The target is the Protein NO VEIN C-terminal domain-containing protein from Actinomycetes.

Target sequence, possibly a single domain: MANSEVERIAIEYVMALERAAGRRPEDVHLQGEPYDIASPPRKIEVKAFGGSARGAAIPLEDRQFQAAREDPDNYYVYVVDNVAREQNATEIRVLHGRALQDLLDRARPHITYWPTFRTGDYDRINHGID

Starting nanobody binder, numbered sequentially along the chain: DVQLVESGGGLVQPGGSLRLSCVASGFTFSDYGMGWVRQAPGKGLEWVSEILRSGFTFYADSVKGRFAISRDNAKNTLYLQMNRLKPEDTAVYYCARGETRSYGYDYAGQGTQVTVSS

Modelled complex:
């Protein structure tokens, strides 16, 4: 199962759980928010795993990390695992409050540099490996 | 056009069973989550159950363990098996198409009456 499909299933699963809990969730990940679901008062980031999330890294973008720090009372990370298994295998664990902040305190940044191969540089650089 | 046509309602005694069906047309059924909502006389709409595209099912506490939602994508049909029916289950039951990105439903059928009475 593709990672994008696992994420889609997990987001829809969390949306349904929030509805069943009596909240009014909205998928906002395409609206520039640093979380996937607005379920007032909860701001929910969904982390999806086809298999087990036990011992797994839970990567957060810098915007998500900062949002979780700025609003610790309302920022939630829902970890949904075993999504690619039988339906009864799917589990959800909720990171919030002190537990989430303790996790963030231990987080180490992974920095990626994205320089542009500008056309001027591309044109000046000799092609070939000789 | 999107159409949702419910059937299978009727009069049943307490403890009885009914199976509702909802035949969908005018859209790709398998691309949507589907649900059941109901409206008792003089009451607002009450969410009953939903089934996601992935097949996960969810139920209101008032019906959990008694009702079973299912779908047959090959027949474009949504089902609600209702067991151990109670007088408080009396309502018009509506089949509804889910909005995957927000709370609520964008289309609903005409409804089918379920009456649970001695």
């Amino acid at each position: 199962m593709a990672n994008s499909e696992v994420e889609r299933i997990a987001i829809e699963y969390v949306m349904a759980l929030e509805r069943a809990a009596g909240r009014r969730p909205e998928d906002v990940h395409l609206q520039g928010e640093p979380y996937d679901i607005a379920s007032p008062p909860r701001k929910i980031e969904v982390k999806a795993f086809g298999g087990s999330a036990r011992g797994a890294a839970i990567p957060l973008e810098d915007r998500q990390f900062q949002a979780a720090r700025e609003d610790p009372d309302n920022y939630y990370v829902y970890v949904v695992d075993n999504v690619a298994r039988e339906q009864n295998a799917t589990e959800i664990r909720v990171l919030h409050g002190r537990a989430l902040q303790d996790l963030l305190d231990r987080a180490r940044p992974h920095i990626t540099y994205w320089p542009t191969f500008r056309t001027g540089d591309y044109d000046r650089i000799n092609h070939g490996i000789d | 056009d999107v159409q949702l046509v419910e059937s299978g309602g009727g009069l049943v005694q307490p403890g009885g069973s009914l199976r509702l069906s909802c035949v969908a047309s005018g859209f790709t059924f398998s691309d949507y989550g589907m649900g059941w909502v109901r409206q008792a006389p003089g009451k607002g709409l009450e969410w009953v159950s939903e089934i996601l595209r992935s097949g996960f099912t969810f139920y209101a506490d008032s019906v959990k363990g008694r009702f079973a939602i299912s779908r047959d994508n090959a027949k474009n049909t949504l089902y609600l098996q209702m067991n151990r029916l109670k007088p408080e289950d009396t309502a018009v039951y509506y089949c509804a198409r889910g909005e995957t990105r927000s709370y609520g439903y964008d289309y609903a059928g005409q409804g089918t009456q379920v009456t649970v009475s001695s």

All structures and binding outcomes here come from computation rather than measurement.

With the starting binder as the reference, what follows from changing F to V at position 58 and T to S at position 100?

Result: Predicted binding is weaker. In the reference, binder F58 rests on a hydrophobic patch of target Y13, A16 and L17, while binder T100 only grazes target E12. The mutant cannot be placed reliably on the target, and neither change can be blamed alone.

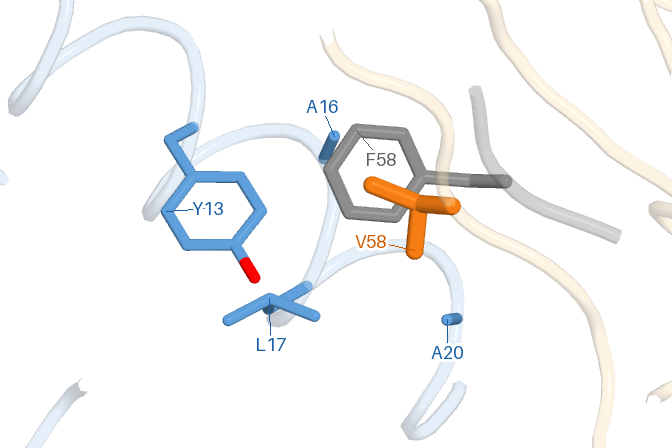
F to V at position 58 near target Y13, A16, L17 and A20, with the old side chain gray, the new one orange and target residues blue. Here and below, any dashes link polar atoms that lie close in one sampled model; the text goes by what most predictions agree on, which may be fewer bonds.

How does the binder fare with L to F at position 52 and R to K at position 101?

Result: The modelled interface deteriorates. Binder L52 lies against target E12 and A16, while binder R101 forms a salt bridge with target D27 and hydrogen bonds with its backbone and with H29. No dependable pose emerges. Phenylalanine may crowd the target helix, and lysine keeps the charge but may not reproduce arginine's hydrogen bonding.

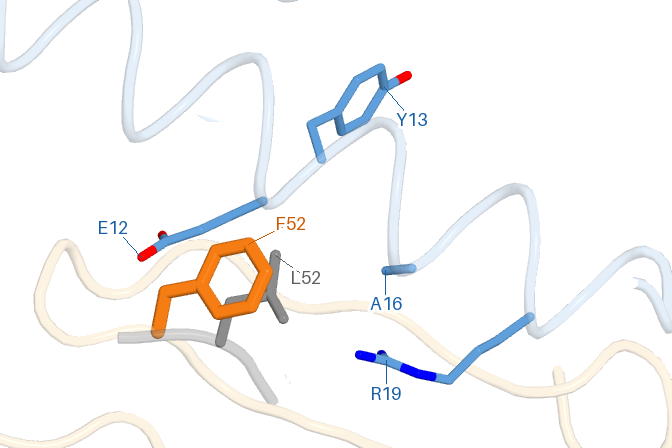
L to F at position 52, beside target E12, Y13, A16 and R19.

What about F to R at position 58 with S to M at position 102?

Result: This is a predicted loss, with no clear binding geometry. Arginine would bring a charge to the target's hydrophobic Y13, A16 and L17. Methionine may also be too bulky where binder S102 skims target M15, R19, P25 and E26.

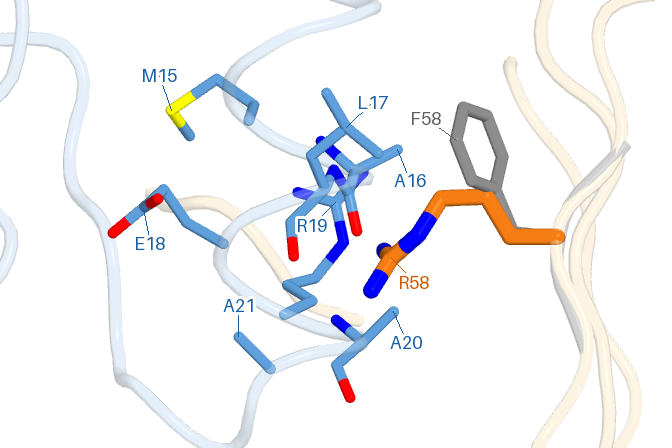
F to R at position 58, overlaid on the reference pose near target A16, L17 and A20.

What comes of combining F to V at position 58 with R to K at position 101?

Result: The mutant is expected to be a weaker binder. The changes affect both the contact with the target's hydrophobic patch and the polar links to target D27 and H29. Its placement is too uncertain to show which matters more.

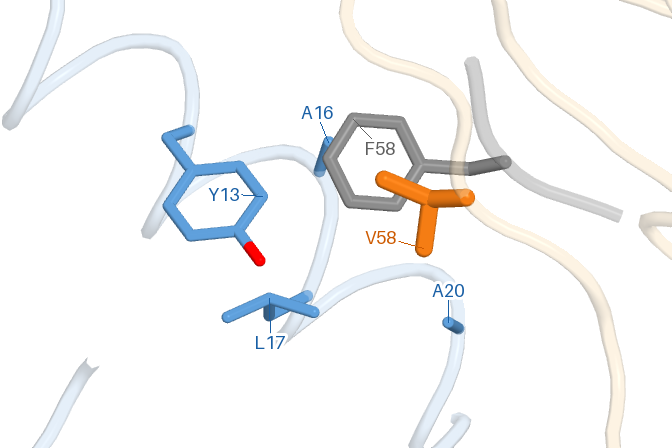
F to V at position 58, facing target Y13, A16, L17 and A20.

What happens with L to H at position 52 and R to D at position 101?

Result: Predicted binding weakens, and the mutant has no well-defined pose. Aspartate would replace the salt bridge to target D27 with a pair of negative charges. Histidine, being more polar than leucine, may also sit less comfortably against target A16.

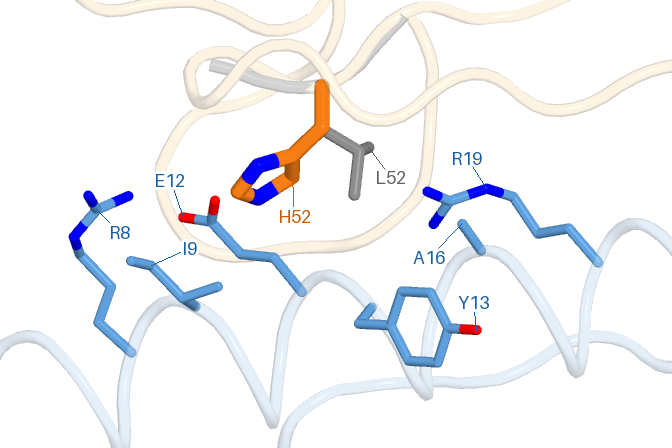
L to H at position 52, superimposed on the reference pose near target E12, Y13 and A16.

How does a mutant with S to Y at position 54 and S to L at position 102 compare?

Result: The modelled interface worsens. Binder S54 touches target I9, and binder S102 lies at the edge of target M15, R19, P25 and E26. Larger side chains may not fit one or both spaces, though there is no trustworthy pose to confirm this.

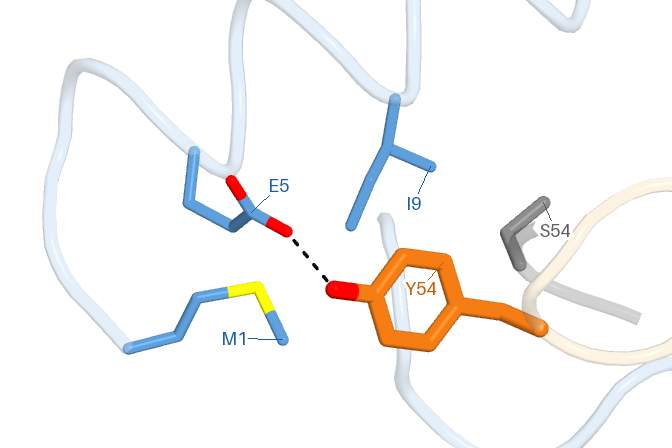
S to Y at position 54, with target M1, E5 and I9.

What is the effect of F to V at position 58 together with Y to F at position 105?

Result: Predicted binding is much stronger, and this mutant becomes the reference. Binder V58 keeps the contacts with target Y13, A16 and L17, and binder L52 now reaches Y13 too. Position 105 has no steady target contact before or after. Valine evidently can cover the patch, but it also appears in two earlier predicted losses, so its effect may depend on the accompanying change. The contacts do not explain the size of the gain.

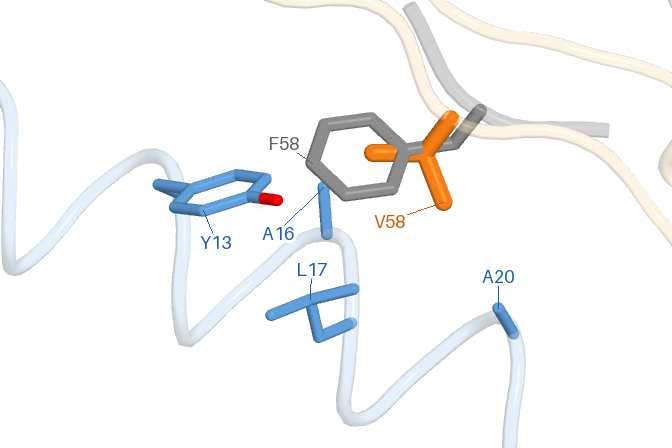
F to V at position 58, alongside target Y13, A16, L17 and A20.

On this reference, what comes of T to S at position 57 and R to Y at position 101?

Result: A large predicted loss follows. In the reference, binder T57 has a backbone hydrogen bond with target Q87, and binder R101 now only brushes target D27 and L30. The mutant cannot be positioned with confidence. Serine could keep a backbone bond, so these contacts leave the loss largely unexplained.

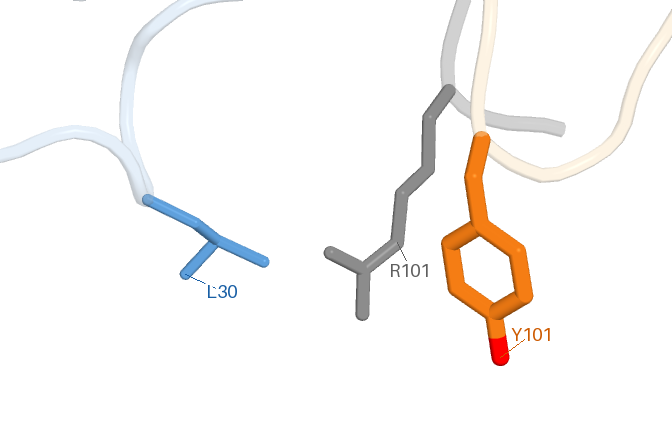
R to Y at position 101, overlaid on the reference pose beside target L30.

How do E to D at position 50 and T to L at position 57 affect the binder?

Result: The modelled interface deteriorates sharply, leaving no reliable pose. Binder E50 forms a salt bridge with target R19, which the shorter aspartate may struggle to reach. Leucine might also disturb the backbone bond between position 57 and target Q87.

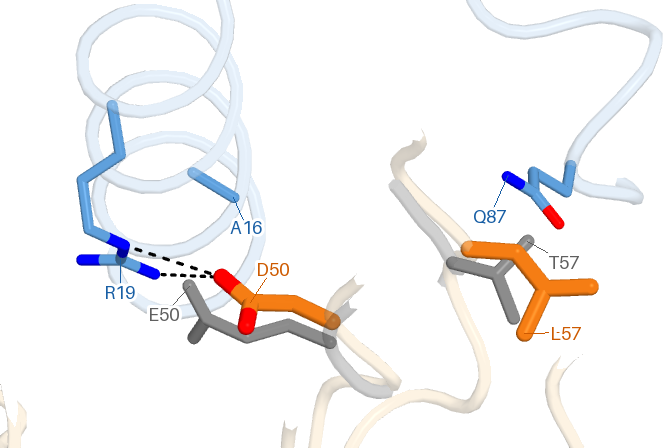
E to D at position 50 and T to L at position 57, with target A16, R19 and Q87.

Where do F to L at position 56 and Y to R at position 103 leave the design?

Result: It is expected to be a much weaker binder. In the reference, the ring of binder F56 spans target I9 and Y13 on one side and Q87 and T90 on the other, while binder Y103 leans on target R19. Leucine may be too small to cover that surface, and arginine could be repelled by R19. With the mutant's position on the target uncertain, both remain inferences.

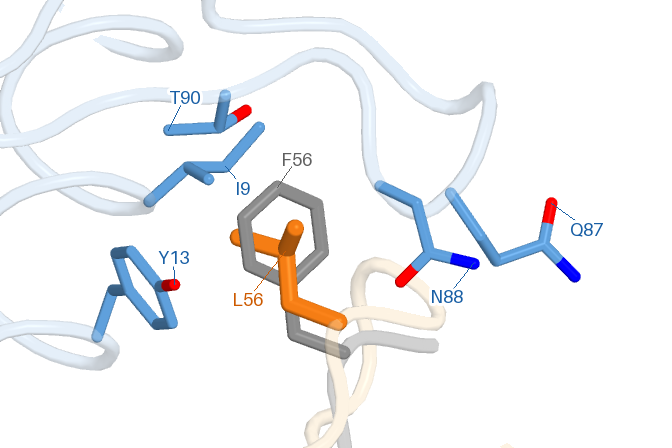
F to L at position 56, among target I9, Y13, Q87, N88 and T90.

What if the changes are E to M at position 50 and Y to L at position 59?

Result: Predicted binding is far weaker, and the binding geometry is unresolved. Uncharged methionine cannot form the salt bridge to target R19. Since binder Y59 has only a glancing contact with target A20, the missing charge is the likelier cause, although it is not tested alone.

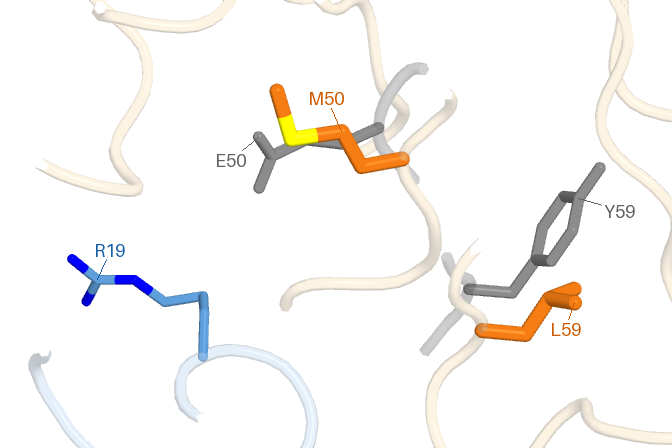
E to M at position 50 and Y to L at position 59, with target R19.

How does the design respond to L to G at position 52 and Y to I at position 103?

Result: The predicted loss is large, and no convincing complex forms in the model. Glycine removes the side chain with which binder L52 covers target E12, Y13 and A16, probably leaving a gap and a more flexible loop. Isoleucine also lacks the flat ring that binder Y103 offers target R19.

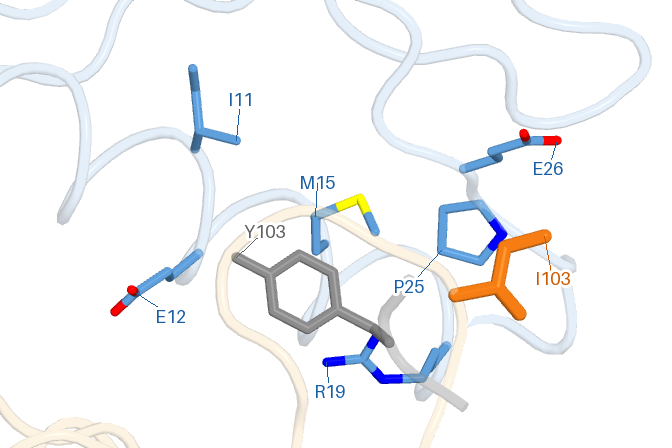
Y to I at position 103, near target M15, R19, P25 and E26.

What do F to T at position 56 and V to Y at position 58 do together?

Result: The modelled interface deteriorates greatly, with no settled pose. Binder F56 and V58 both meet target Y13 in the reference. Small, polar threonine probably cannot replace the ring across target I9, Y13, Q87 and T90, while tyrosine may be awkwardly large or polar beside target A16 and L17.

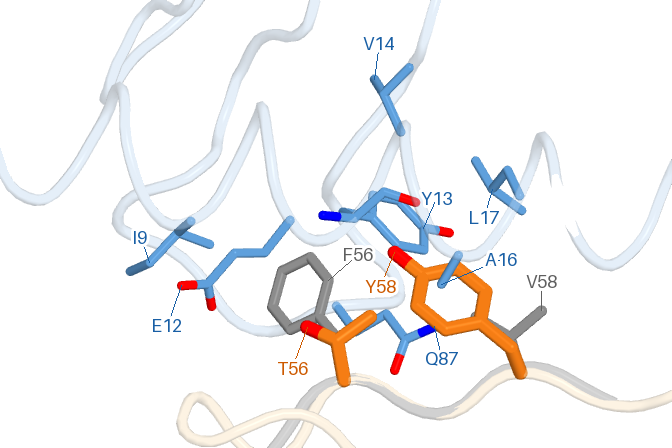
V to Y at position 58 and F to T at position 56, overlaid on the reference pose near target I9, Y13, A16, L17 and Q87.

What is the outcome of R to Y at position 53 with Y to R at position 103?

Result: Predicted binding is weaker. Binder Y53 still touches target R8 and no longer puts a like charge beside it, but it trades the salt bridge with target E12 for a backbone hydrogen bond. Binder R103 gives up the contact with target R19 and forms a salt bridge with target E26. Elsewhere, binder D31 gains a backbone hydrogen bond with target R8, and binder W47 reaches target R19. The new contacts apparently do not make up for those lost.

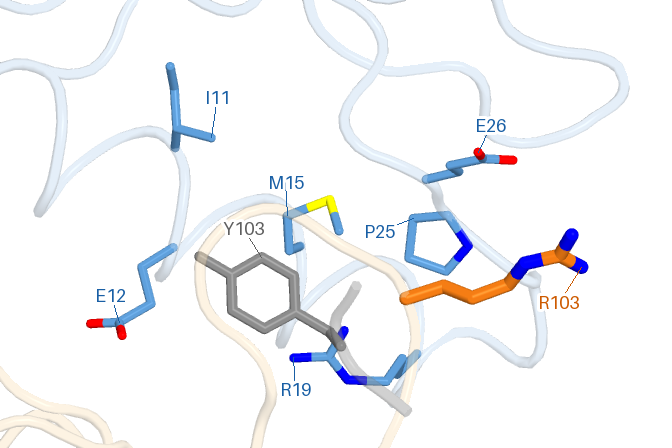
Y to R at position 103, with target M15, R19, P25 and E26.

And if R to Y at position 53 is paired with F to V at position 56?

Result: This mutant is expected to be a far weaker binder, and its placement is unreliable. Tyrosine cannot keep the salt bridge to target E12, and valine offers much less surface to target I9, Y13, Q87 and T90. Because the previous mutant carries the same tyrosine with a smaller predicted loss, suspicion falls on the missing ring at position 56.

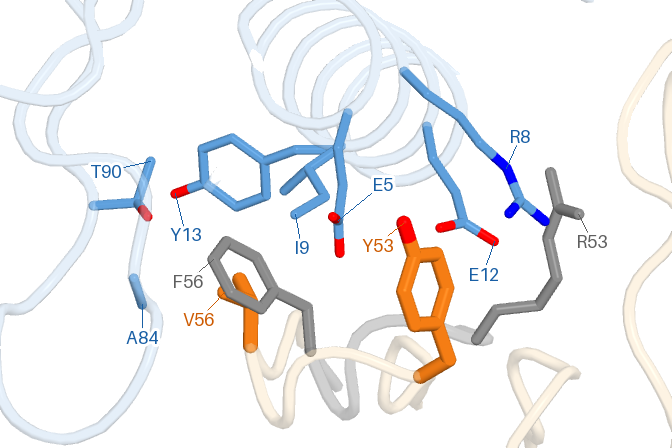
R to Y at position 53 and F to V at position 56, near target R8, I9, E12, Y13 and T90.

What follows from G to Y at position 33 and Y to Q at position 103?

Result: The modelled interface improves, and both changes join V58 and F105 in the reference. Binder G33 has no lasting target contact, whereas Y33 lies against target R19 and hydrogen bonds with it. Binder Q103 leaves R19 for the neighbouring target loop, touching R24 and E26 and hydrogen bonding with R24. Binder E50 also sits more snugly against target R19, and binder T100 against target E12. Tyrosine at 33 may take over the role of the one removed from 103, but neither change is tested separately.

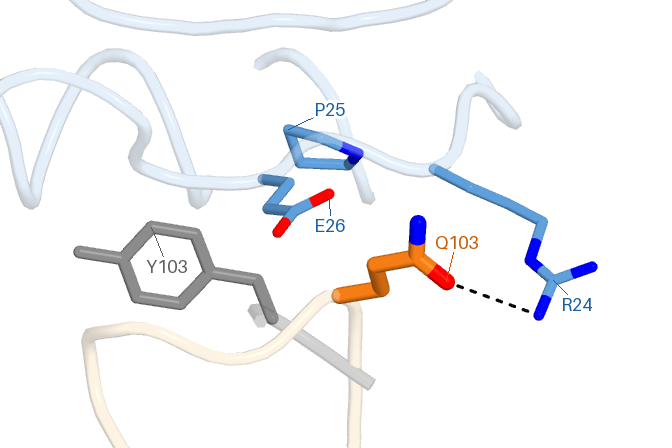
Y to Q at position 103 beside target R24, P25 and E26, with the previous binder overlaid on the mutant's pose.

How do Y to R at position 33 and T to S at position 100 compare with this reference?

Result: They bring a predicted loss. Binder R33 still touches target R19, but it loses the hydrogen bond and sets two positive charges side by side. The close packing of binder E50 against target R19 disappears, as does that of binder Q103 against target E26. Binder S100 keeps its contact with target E12 and adds a hydrogen bond, so repulsion at position 33 is the more plausible cause.

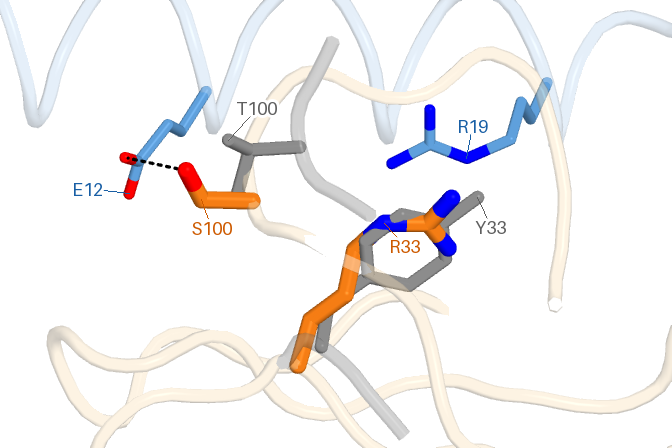
Y to R at position 33 and T to S at position 100, with target E12 and R19.

The best design overall carries G to Y at position 33, F to V at position 58, Y to Q at position 103 and Y to F at position 105. Its predicted binding is much stronger than that of the starting binder, and its interface is modelled with moderate confidence.

Final sequence: DVQLVESGGGLVQPGGSLRLSCVASGFTFSDYYMGWVRQAPGKGLEWVSEILRSGFTVYADSVKGRFAISRDNAKNTLYLQMNRLKPEDTAVYYCARGETRSQGFDYAGQGTQVTVSS

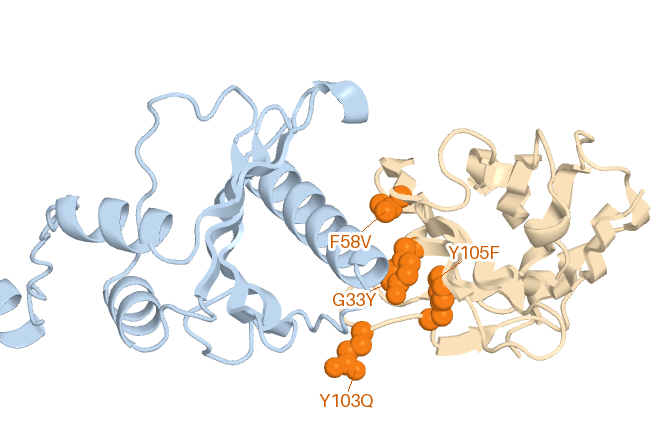
The whole final complex, with the target pale blue, the binder pale orange and the side chains that differ from the start shown as orange spheres.

Against this target, the predictions favor a hydrophobic core laid along the helix that bears I9, Y13, A16 and L17. The binder supplies it with an aromatic ring at position 56, leucine at 52 and a nonpolar side chain at 58, where valine fares best in the company of F105. Around this core, binder S54 meets target I9, binder W47 meets target A20, and binder T57 makes a backbone hydrogen bond with target Q87.

The predictions also favor matched polar partners at the rim. Target R19 is best served by glutamate at binder position 50 and tyrosine at 33, target E12 by arginine at 53, and target R24 and E26 by a neutral hydrogen-bonding side chain, glutamine, at 103. They argue against shrinking the side chain at 56, replacing leucine at 52, shortening or neutralizing the acid at 50, and putting a positive charge at 33, 58 or 103. Since every mutant carries two changes, these preferences are inferred from pairs and their contacts.